# Notebook: a minibinder on the surface of a Nocardioides ferredoxin

The target is ferredoxin from Nocardioides, a small iron-sulfur protein that carries electrons; the chain used here may be one domain of it.

Target sequence: MNELDNEVHVDVDTNACVGSGTCAMIDPEHFSVVDGKAQVVAERVPATEDLEDAVADCPVQALSVKR

The starting design is an 80-residue helical minibinder.

Starting binder sequence: SKTKKEIAEDSYDFWEKNAKPSLSPEDNIAIDALMKSIVDTADGDKVDTKKIEKLIEETDNIFAKSYGRATLYLIRKAES

In silico complex, binder last:
Amino acid sequence: MNELDNEVHVDVDTNACVGSGTCAMIDPEHFSVVDGKAQVVAERVPATEDLEDAVADCPVQALSVKR
Amino acid sequence: SKTKKEIAEDSYDFWEKNAKPSLSPEDNIAIDALMKSIVDTADGDKVDTKKIEKLIEETDNIFAKSYGRATLYLIRKAES
């Protein structure tokens, strides 16, 4: 299977993001918190269960997945 | 390897160090209360996850719910 078939872009709405940081708790390999804002470590990341759960847990829905 | 109580304590510590300065006082009060209850539920590796689910369900604050769910996720991940 081509690895690009299972990769996604995670967009961060910086106007909505309040830096709760739970995405970095759930999927620390792909998310970090810098200066109170969530950051994604790469332009495209694997669409793993950890990634999807981290996005779904965001309380203000500041994270969205784009294929 | 961390115990489940240590996972909950580390999650509390994460909020306090990384998120608390950026969140409102009302949100922080709710997170603090829920996370302390979750920590108190755990005894080493013995944790009643159904009680944690109820604590999360009974919390009205969306940031506290998020922290509770993230903590529960990590506890369950440690079981596998």

Both the structures and the binding outcomes in these notes are computed, by scoring interfaces that a model generated; nothing here was measured.

The starting design sits on the target with two of its helices. Helix 4 does most of the touching. Its Tyr67 and Ala70 lie over the target's Thr22 and Met25, and Ala70 also reaches the target's Ile26. Further along, Tyr73 and Lys77 meet the target's acidic Asp50. Arg69 pairs with the target's Asp57, Ser66 hydrogen-bonds to Thr22 and Asp57, and Ile62 and Phe63 rest on the loop at Pro59. Helix 1 adds Phe14, against the target's Gly21 and Met25, and Ala19, against its Ser20.

Each round applies its changes to the baseline, meaning the best design so far. Changes are carried forward only when the prediction improves.

## Round 1: p.Tyr73Phe + p.Leu74Ile

Both positions are on helix 4. In the baseline, Tyr73 packs against the target's Ile26, Asp50 and Asp53 and hydrogen-bonds to Asp50, while Leu74 packs on Met25.

Tried p.Tyr73Phe + p.Leu74Ile; binding to the target rises, per model. Both changes join the baseline.

Phe73 loses the hydrogen bond but stays against Ile26 and Asp53 and now touches Asp57. Ile74 keeps Met25. A plausible reading is that a purely hydrophobic ring suits the Ile26 side of this site, with Lys77 still there to answer Asp50. The two changes were not separated.

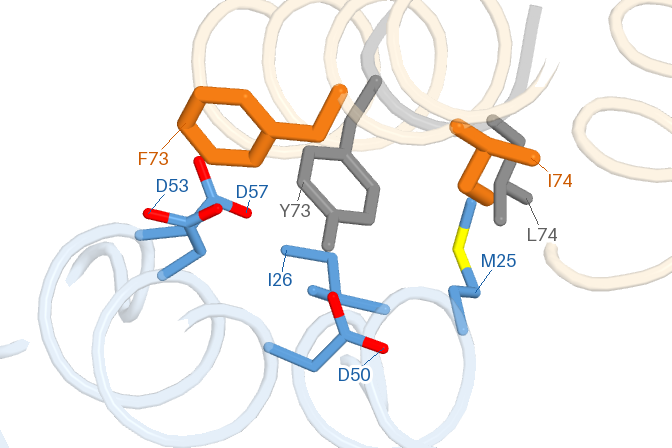
Close-up of p.Tyr73Phe + p.Leu74Ile, with old side chains in gray, new ones in orange and the target's Met25, Ile26, Asp50, Asp53 and Asp57 in blue. These views use one predicted model apiece and draw its polar contacts as dashes; the description keeps to bonds found in a majority of the models.

## Round 2: p.Ala19Trp + p.Leu23Ala

Ala19, on helix 1, packs on the target's Ser20. Leu23, in the loop that follows, only grazes the target's Val18.

With p.Ala19Trp + p.Leu23Ala applied, binding to the target is presumably enhanced, and both changes are kept.

Trp19 spreads over the target's Val18, Gly19 and Ser20 and hydrogen-bonds to the backbone of Val18. Ala23 has no lasting contact. The likely source of the gain is the broad indole covering a loop that the small alanine left mostly open, though Leu23 changed at the same time.

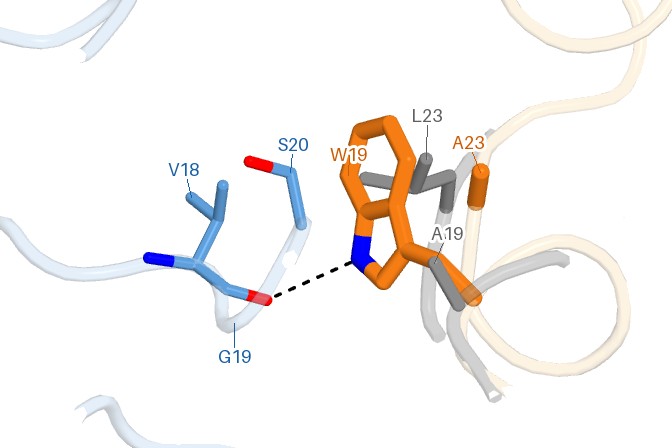
Close-up of p.Ala19Trp + p.Leu23Ala beside the target's Val18, Gly19 and Ser20.

## Round 3: p.Phe14Met + p.Tyr67Phe

Phe14 on helix 1 packs against the target's Gly21 and Met25. Tyr67 on helix 4 packs on Ser20, Thr22 and Met25 and hydrogen-bonds to the backbone of Ser20.

The predicted effect of p.Phe14Met + p.Tyr67Phe on binding is strongly negative. The baseline stands.

Met14 keeps Met25 but leaves Gly21. Phe67 holds the same packing as Tyr67 without the hydrogen bond. Losing that polar link, along with the aromatic ring at position 14, probably contributes, but the pair cannot be split.

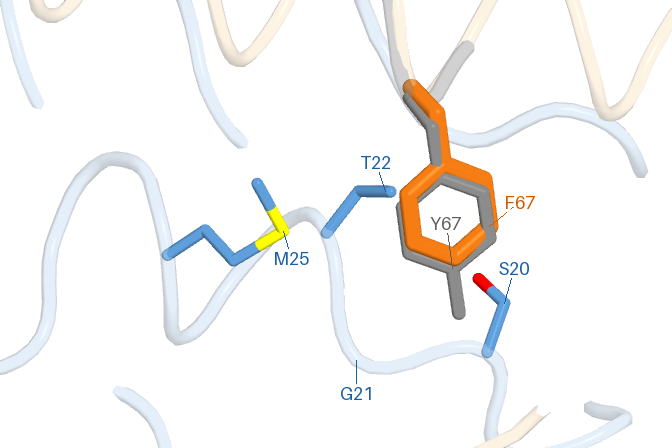
Close-up of p.Tyr67Phe with the target's Ser20, Gly21, Thr22 and Met25.

## Round 4: p.Tyr67Asn + p.Lys77Arg

Tyr67 is tested again, with its packing and its bond to the Ser20 backbone. Lys77, near the end of helix 4, packs on the target's Asp50 and forms a salt bridge with it.

If the binder takes on p.Tyr67Asn + p.Lys77Arg, its engagement with the target will likely be badly impaired. The baseline is unchanged.

The model no longer places the binder with confidence, so no new contacts can be read. Asparagine is smaller than tyrosine and has no ring, which may cost much of the packing. Arginine keeps the positive charge, so charge alone does not explain the loss.

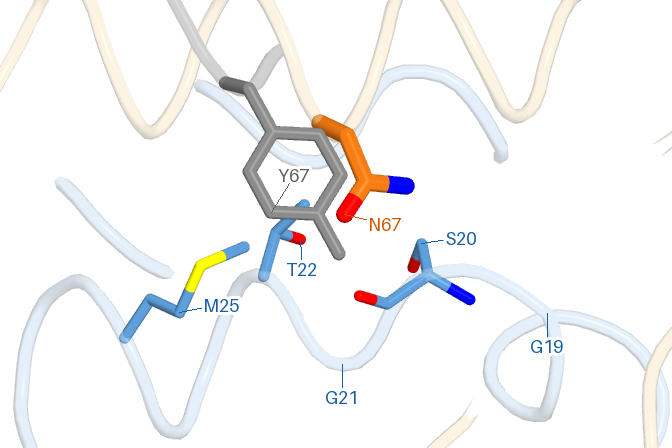
Close-up of p.Tyr67Asn with the target's Gly19, Ser20, Gly21, Thr22 and Met25.

## Round 5: p.Phe63Leu + p.Arg69His

Phe63 packs on the target's Val18, Pro59 and Val60. Arg69 forms a salt bridge with Asp57 and hydrogen-bonds to its backbone. Both are on helix 4.

What p.Phe63Leu + p.Arg69His is predicted to do to binding is weaken it, by a wide margin. Neither change is kept.

The pose is again too uncertain to yield contacts. Histidine is shorter than arginine and often uncharged near neutral pH, so a weaker answer to Asp57 is a reasonable suspicion. The part played by leucine remains open.

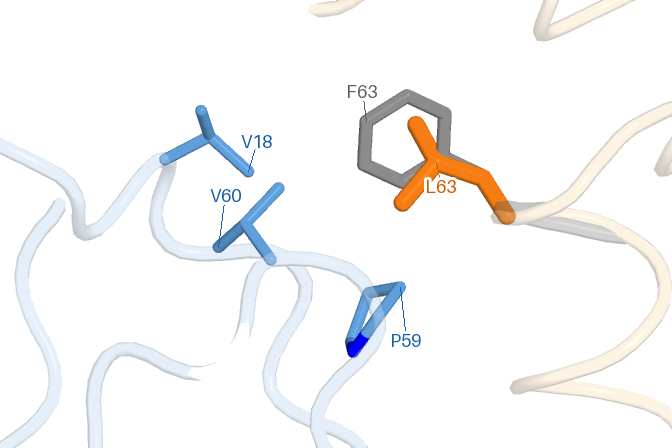
Close-up of p.Phe63Leu, laid onto the earlier design's pose, with the target's Val18, Pro59 and Val60.

## Round 6: p.Tyr67Phe + p.Phe73Asp + p.Lys77Ile

All three positions are on helix 4. Tyr67 bonds to the Ser20 backbone, Phe73 packs on the target's Ile26, Asp53 and Asp57, and Lys77 pairs with Asp50.

Taken on its own, this triple variant may well bind the target far less tightly than the running best. The baseline holds.

No dependable placement emerges. The charges offer a likely reason: Asp73 brings a negative charge to a patch already rich in target aspartates, while Ile77 removes a positive one. Which change matters most is unknown.

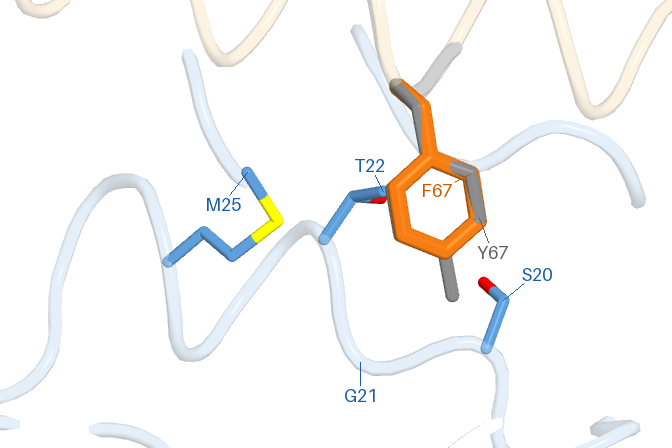
Close-up of p.Tyr67Phe, laid onto the earlier design's pose, with the target's Ser20, Gly21, Thr22 and Met25.

## Round 7: p.Ala70Glu + p.Lys77Gln

Ala70 sits on helix 4 against the target's Thr22, Met25 and Ile26. Lys77 holds its salt bridge with Asp50.

Tried p.Ala70Glu + p.Lys77Gln; binding to the target drops steeply, per model. Both changes are set aside.

The interface is not placed reliably. Glu70 is larger than alanine and negatively charged, and Gln77 cannot form a salt bridge. Either could hurt beside an acidic target surface, and the round does not tell them apart.

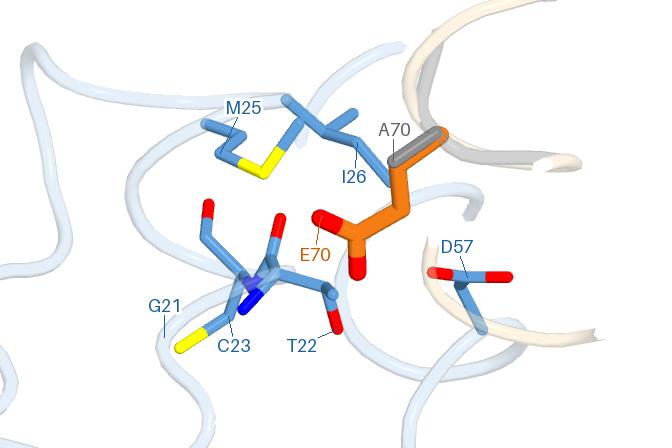
Close-up of p.Ala70Glu, laid onto the earlier design's pose, with the target's Gly21, Thr22, Cys23, Met25, Ile26 and Asp57.

## Round 8: p.Trp19Gly + p.Ala70Met

Trp19 covers the target's Val18, Gly19 and Ser20 and bonds to the Val18 backbone. Ala70 lies against Thr22, Met25 and Ile26.

With p.Trp19Gly + p.Ala70Met applied, binding to the target is presumably much reduced. The baseline keeps its tryptophan and alanine.

There is no trustworthy pose to compare. Glycine has no side chain to cover the loop, and methionine is bulkier than the alanine it replaces. Both are plausible causes, and neither is isolated.

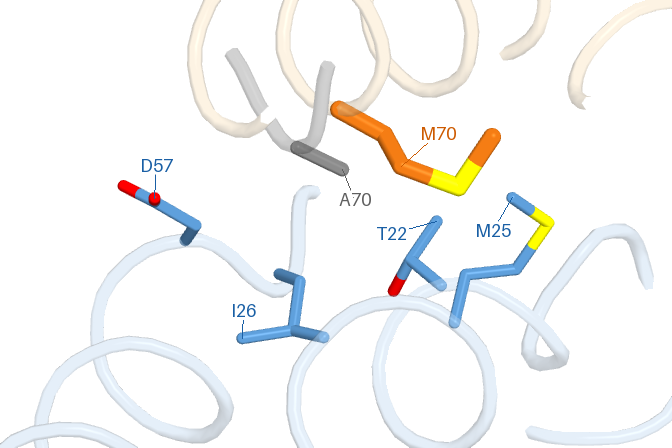
Close-up of p.Ala70Met with the target's Thr22, Met25, Ile26 and Asp57.

## Round 9: p.Asp40Glu + p.Phe63Tyr

Asp40, on helix 2, has no lasting contact with the target. Phe63 packs on the target's Val18, Pro59 and Val60.

The predicted effect of p.Asp40Glu + p.Phe63Tyr on binding is positive. Both changes are carried forward.

Tyr63 stays on Pro59 and Val60 but loses Val18, and Glu40 is as remote from the target as Asp40 was. The contacts therefore do not explain the gain. They show only that an aromatic ring still covers Pro59 and Val60.

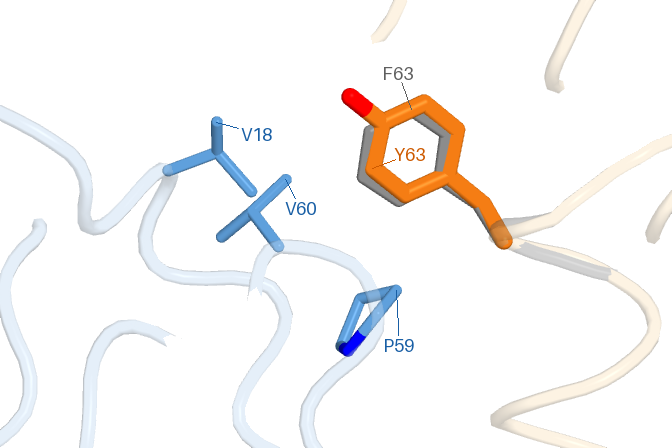
Close-up of p.Phe63Tyr with the target's Val18, Pro59 and Val60.

## Round 10: p.Ala70Asn + p.Ile74Trp

These neighbors lie one helical turn apart on helix 4. Ala70 packs on the target's Thr22, Met25 and Ile26, and Ile74 packs on Met25.

If the binder takes on p.Ala70Asn + p.Ile74Trp, its engagement with the target will likely be severely impaired. The baseline is unchanged.

The model gives no firm placement. Both new side chains are larger than the old ones, so crowding around Met25 is a fair inference, with the share of each unknown.

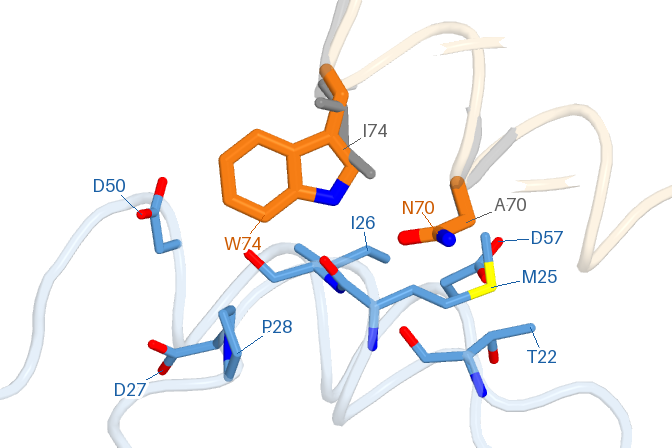
Close-up of p.Ala70Asn + p.Ile74Trp, laid onto the earlier design's pose, with the target's Thr22, Met25, Ile26, Asp27, Pro28, Asp50 and Asp57.

## Round 11: p.Phe14Trp + p.Phe73Asn

Phe14 packs on the target's Gly21 and Met25. Phe73 packs on Ile26, Asp53 and Asp57.

What p.Phe14Trp + p.Phe73Asn is predicted to do to binding is weaken it greatly. The baseline stays.

Trp14 keeps the old contacts and adds Ser20, and Asn73 hydrogen-bonds to Asp53. Tyr63 also regains Val18. Against this, Asn73 no longer packs on Ile26, Ala70 leaves Met25, and Arg69 loses its salt bridge and backbone bond at Asp57. The new contacts probably do not repay the loss of Arg69's charge pairing.

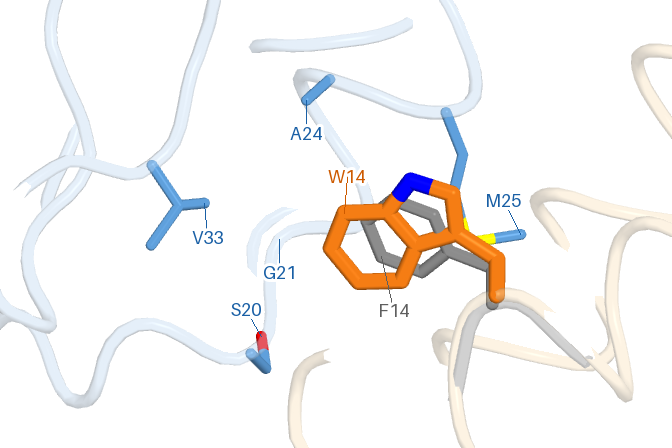
Close-up of p.Phe14Trp with the target's Ser20, Gly21, Ala24, Met25 and Val33.

## Round 12: p.Trp15Tyr + p.Pro21Lys + p.Ile31Val

Trp15 and Pro21 are on helix 1 and Ile31 is on helix 2. None has a lasting contact with the target.

Taken on its own, this triple variant may well bind the target more tightly than the running best. All three changes enter the baseline.

The new residues make no lasting target contact either. The one difference at the interface is that Tyr63 packs on Val18 again. Any benefit must be indirect, and the contacts do not show how it arises.

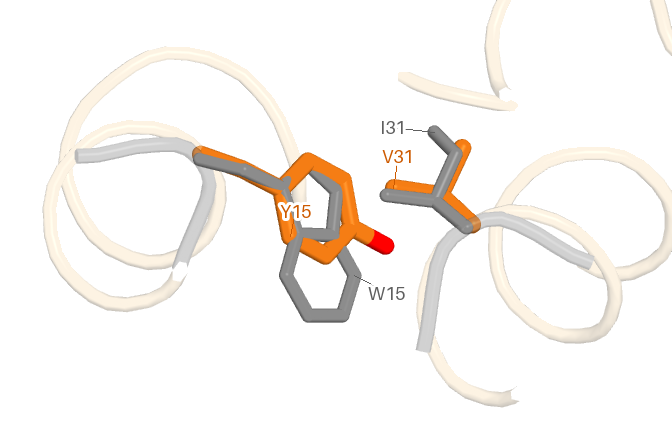
Close-up of p.Trp15Tyr + p.Ile31Val, with no target residue near enough to be drawn.

## Round 13: p.Asn18Leu + p.Trp19Met + p.Phe73Lys

Asn18 on helix 1 hydrogen-bonds to the backbone of the target's Gly19 and Ser20. Trp19 beside it covers the same loop. Phe73 now packs on Ile26, Asp50 and Asp53.

Tried p.Asn18Leu + p.Trp19Met + p.Phe73Lys; binding to the target falls heavily, per model. None of the three is kept.

Leu18 turns to the target's Val33, Met19 keeps only Ser20, and Lys73 gains a salt bridge with Asp53. Arg69, however, loses its hold on Asp57. Weaker polar and aromatic coverage of the loop likely adds to the damage, though three changes are mixed here.

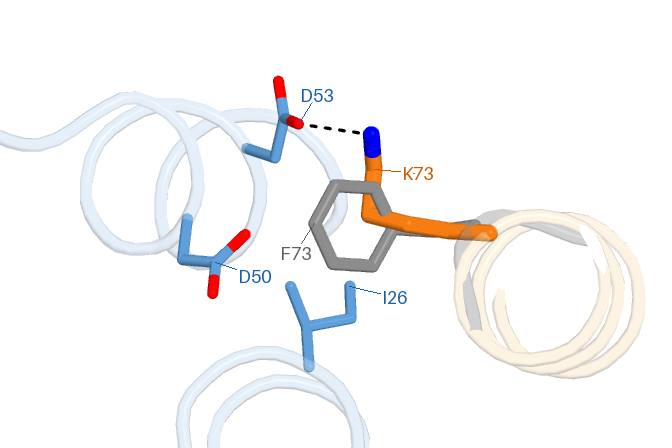
Close-up of p.Phe73Lys with the target's Ile26, Asp50 and Asp53.

## Round 14: p.Phe73Val + p.Lys77Phe

Phe73 packs on the target's Ile26, Asp50 and Asp53, and Lys77 forms its salt bridge with Asp50.

With p.Phe73Val + p.Lys77Phe applied, binding to the target is presumably reduced by a large amount. The baseline stands.

Val73 reaches only Asp53. Phe77 still packs on Asp50 but has no charge to pair with it, which is a likely part of the loss. Trp19 also slips off Gly19.

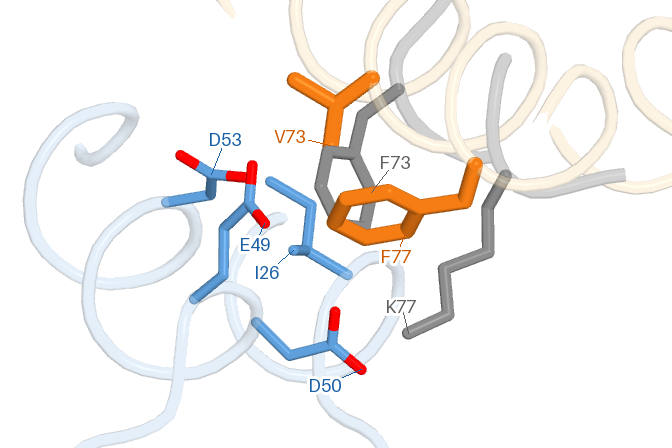
Close-up of p.Phe73Val + p.Lys77Phe with the target's Ile26, Glu49, Asp50 and Asp53.

## Round 15: p.Phe14Tyr + p.Asn18Asp

Both are on helix 1. Phe14 packs on the target's Gly21 and Met25, and Asn18 bonds to the backbone of Gly19 and Ser20.

The predicted effect of p.Phe14Tyr + p.Asn18Asp on binding is negative, plainly but not drastically. Neither change is carried forward.

Tyr14 keeps its packing and adds a hydrogen bond to the Gly21 backbone. Asp18 has no lasting contact. Losing Asn18's grip on the loop probably outweighs the new bond.

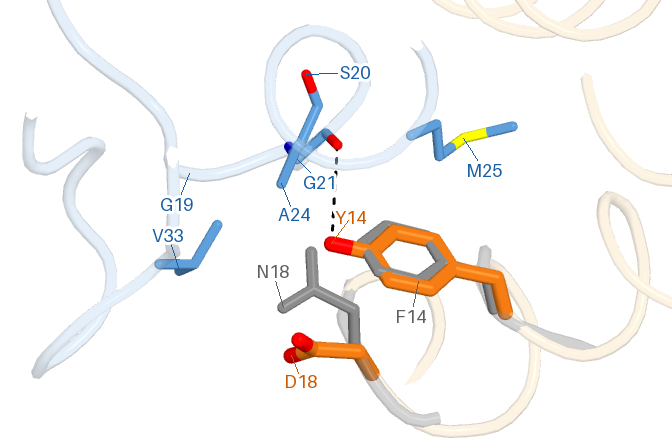
Close-up of p.Phe14Tyr + p.Asn18Asp with the target's Gly19, Ser20, Gly21, Ala24, Met25 and Val33.

## Round 16: p.Ile62Leu + p.Phe73Ile

Ile62, on helix 4, packs on the target's Pro59. Phe73 packs on Ile26, Asp50 and Asp53.

If the binder takes on p.Ile62Leu + p.Phe73Ile, its engagement with the target will likely be preserved. With no clear gain, the baseline stays as it was.

Leu62 touches Pro59 only lightly, and Ile73 keeps Ile26 and Asp53 but not Asp50. Both swaps preserve hydrophobic character, which may be why so little changes.

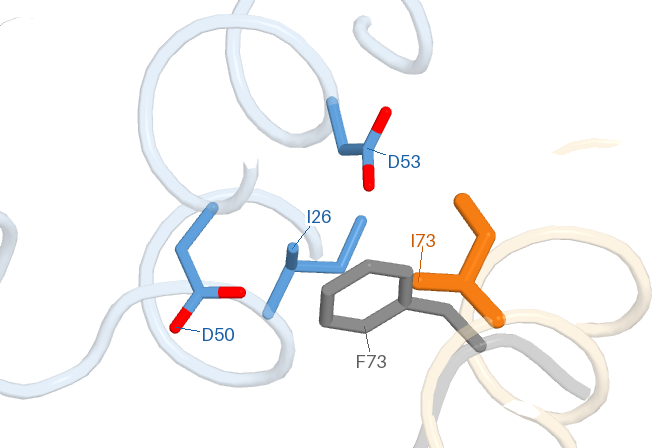
Close-up of p.Phe73Ile with the target's Ile26, Asp50 and Asp53.

## Round 17: p.Trp19Gly + p.Tyr63Phe

Trp19 covers the target's Val18, Gly19 and Ser20. Tyr63 packs on Val18, Pro59 and Val60.

What p.Trp19Gly + p.Tyr63Phe is predicted to do to binding is weaken it severely. The baseline is retained.

Phe63 keeps every target neighbor of Tyr63. Gly19 merely skims Gly19 and Ser20 of the target, and Asn18 loses its backbone bonds there. Ser22 of the binder gains one to Val18. The contact losses cluster around the missing tryptophan, so it is the likelier cause, though not a proven one.

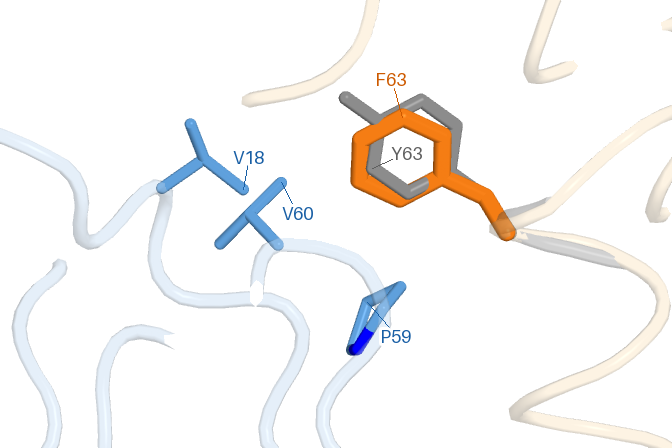
Close-up of p.Tyr63Phe with the target's Val18, Pro59 and Val60.

## Round 18: p.Ala70Arg + p.Phe73Trp

Ala70 packs on the target's Thr22, Met25 and Ile26, and Phe73 on Ile26, Asp50 and Asp53.

Taken on its own, the p.Ala70Arg + p.Phe73Trp variant may well bind the target far less tightly than the running best. The baseline is unchanged.

The binder cannot be placed with confidence. Both new side chains are larger, and a lack of room is the simplest inference. Arginine's positive charge does not rescue the design, despite the acidic residues nearby.

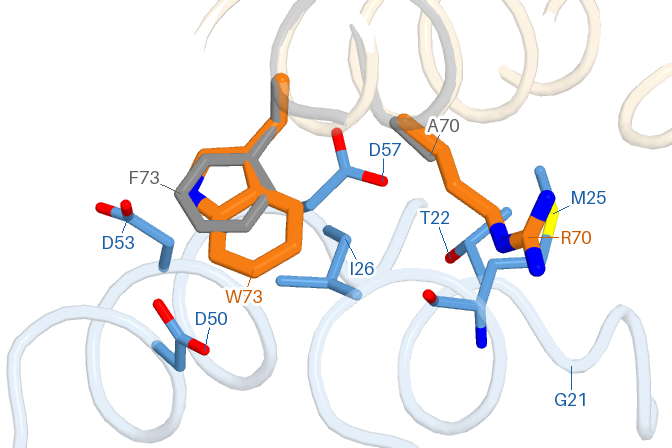
Close-up of p.Ala70Arg + p.Phe73Trp, laid onto the earlier design's pose, with the target's Gly21, Thr22, Met25, Ile26, Asp50, Asp53 and Asp57.

## Round 19: p.Phe14Asn + p.Trp19Gln + p.Ala70Lys

Phe14 packs on the target's Gly21 and Met25, Trp19 covers the loop from Val18 to Ser20, and Ala70 lies on Thr22, Met25 and Ile26.

Tried p.Phe14Asn + p.Trp19Gln + p.Ala70Lys; binding to the target drops sharply, per model. The baseline remains.

No reliable pose is available. Two aromatic rings give way to smaller polar side chains, and a long charged one replaces alanine. Lost hydrophobic cover is a likely factor, but the three effects cannot be separated.

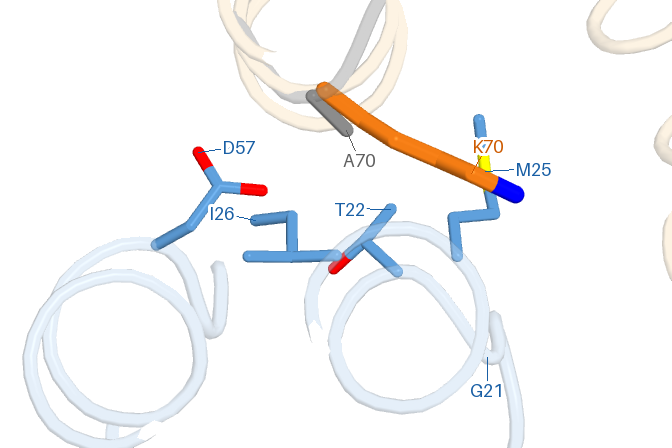
Close-up of p.Ala70Lys, laid onto the earlier design's pose, with the target's Gly21, Thr22, Met25, Ile26 and Asp57.

## The design that stands

The best design is the one reached in Round 12. It carries the changes from Rounds 1, 2, 9 and 12, and it is predicted to bind far better than the start, through a confidently modelled interface.

Final binder sequence: SKTKKEIAEDSYDFYEKNWKKSASPEDNIAVDALMKSIVETADGDKVDTKKIEKLIEETDNIYAKSYGRATLFIIRKAES

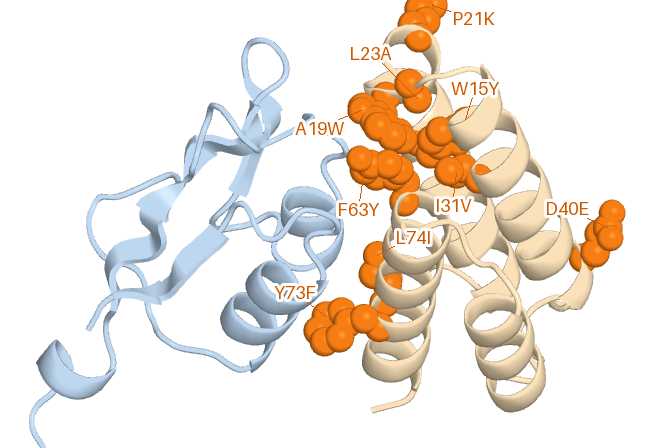
The whole final complex, with the target in pale blue, the binder in pale orange and the side chains that differ from the start as orange spheres.

## What this target wants from a binder

The predictions favor a helix laid along the target's Thr22, Met25 and Ile26, with a small residue at its center. Alanine at position 70 fits there, and every larger replacement came with a large predicted loss, always alongside another change. Position 74 accepts leucine or isoleucine; tryptophan appeared only in a much weaker pair.

Position 73 favors a hydrophobic side chain of moderate size. Phenylalanine serves well and isoleucine about equally, while aspartate, asparagine, lysine, valine and tryptophan all appeared in much weaker combinations.

The target's acidic residues call for positive charge: Arg69 facing Asp57 and Lys77 facing Asp50. Uncharged substitutes at 77 always accompanied large losses. So did arginine, but next to a disruptive change at Tyr67, so its own effect is unknown.

The loop from Val18 to Gly21 favors aromatic cover and hydrogen bonds to its backbone. Trp19, Asn18, Tyr67 and Phe14 supply these in the final model. Glycine, methionine or glutamine at 19 came with large losses, as did removing the hydroxyl of Tyr67. Near Pro59 and Val60, an aromatic ring at 63 looks suitable, and isoleucine or leucine seems acceptable at 62. Ser66 was never varied, so its contacts with Thr22 and Asp57 are best left alone.

What to avoid, on these predictions, is bulk at 70, negative charge facing the aspartates, and trading the loop's aromatic cover for small or polar side chains. Since changes were always made together, these are leanings to test one at a time.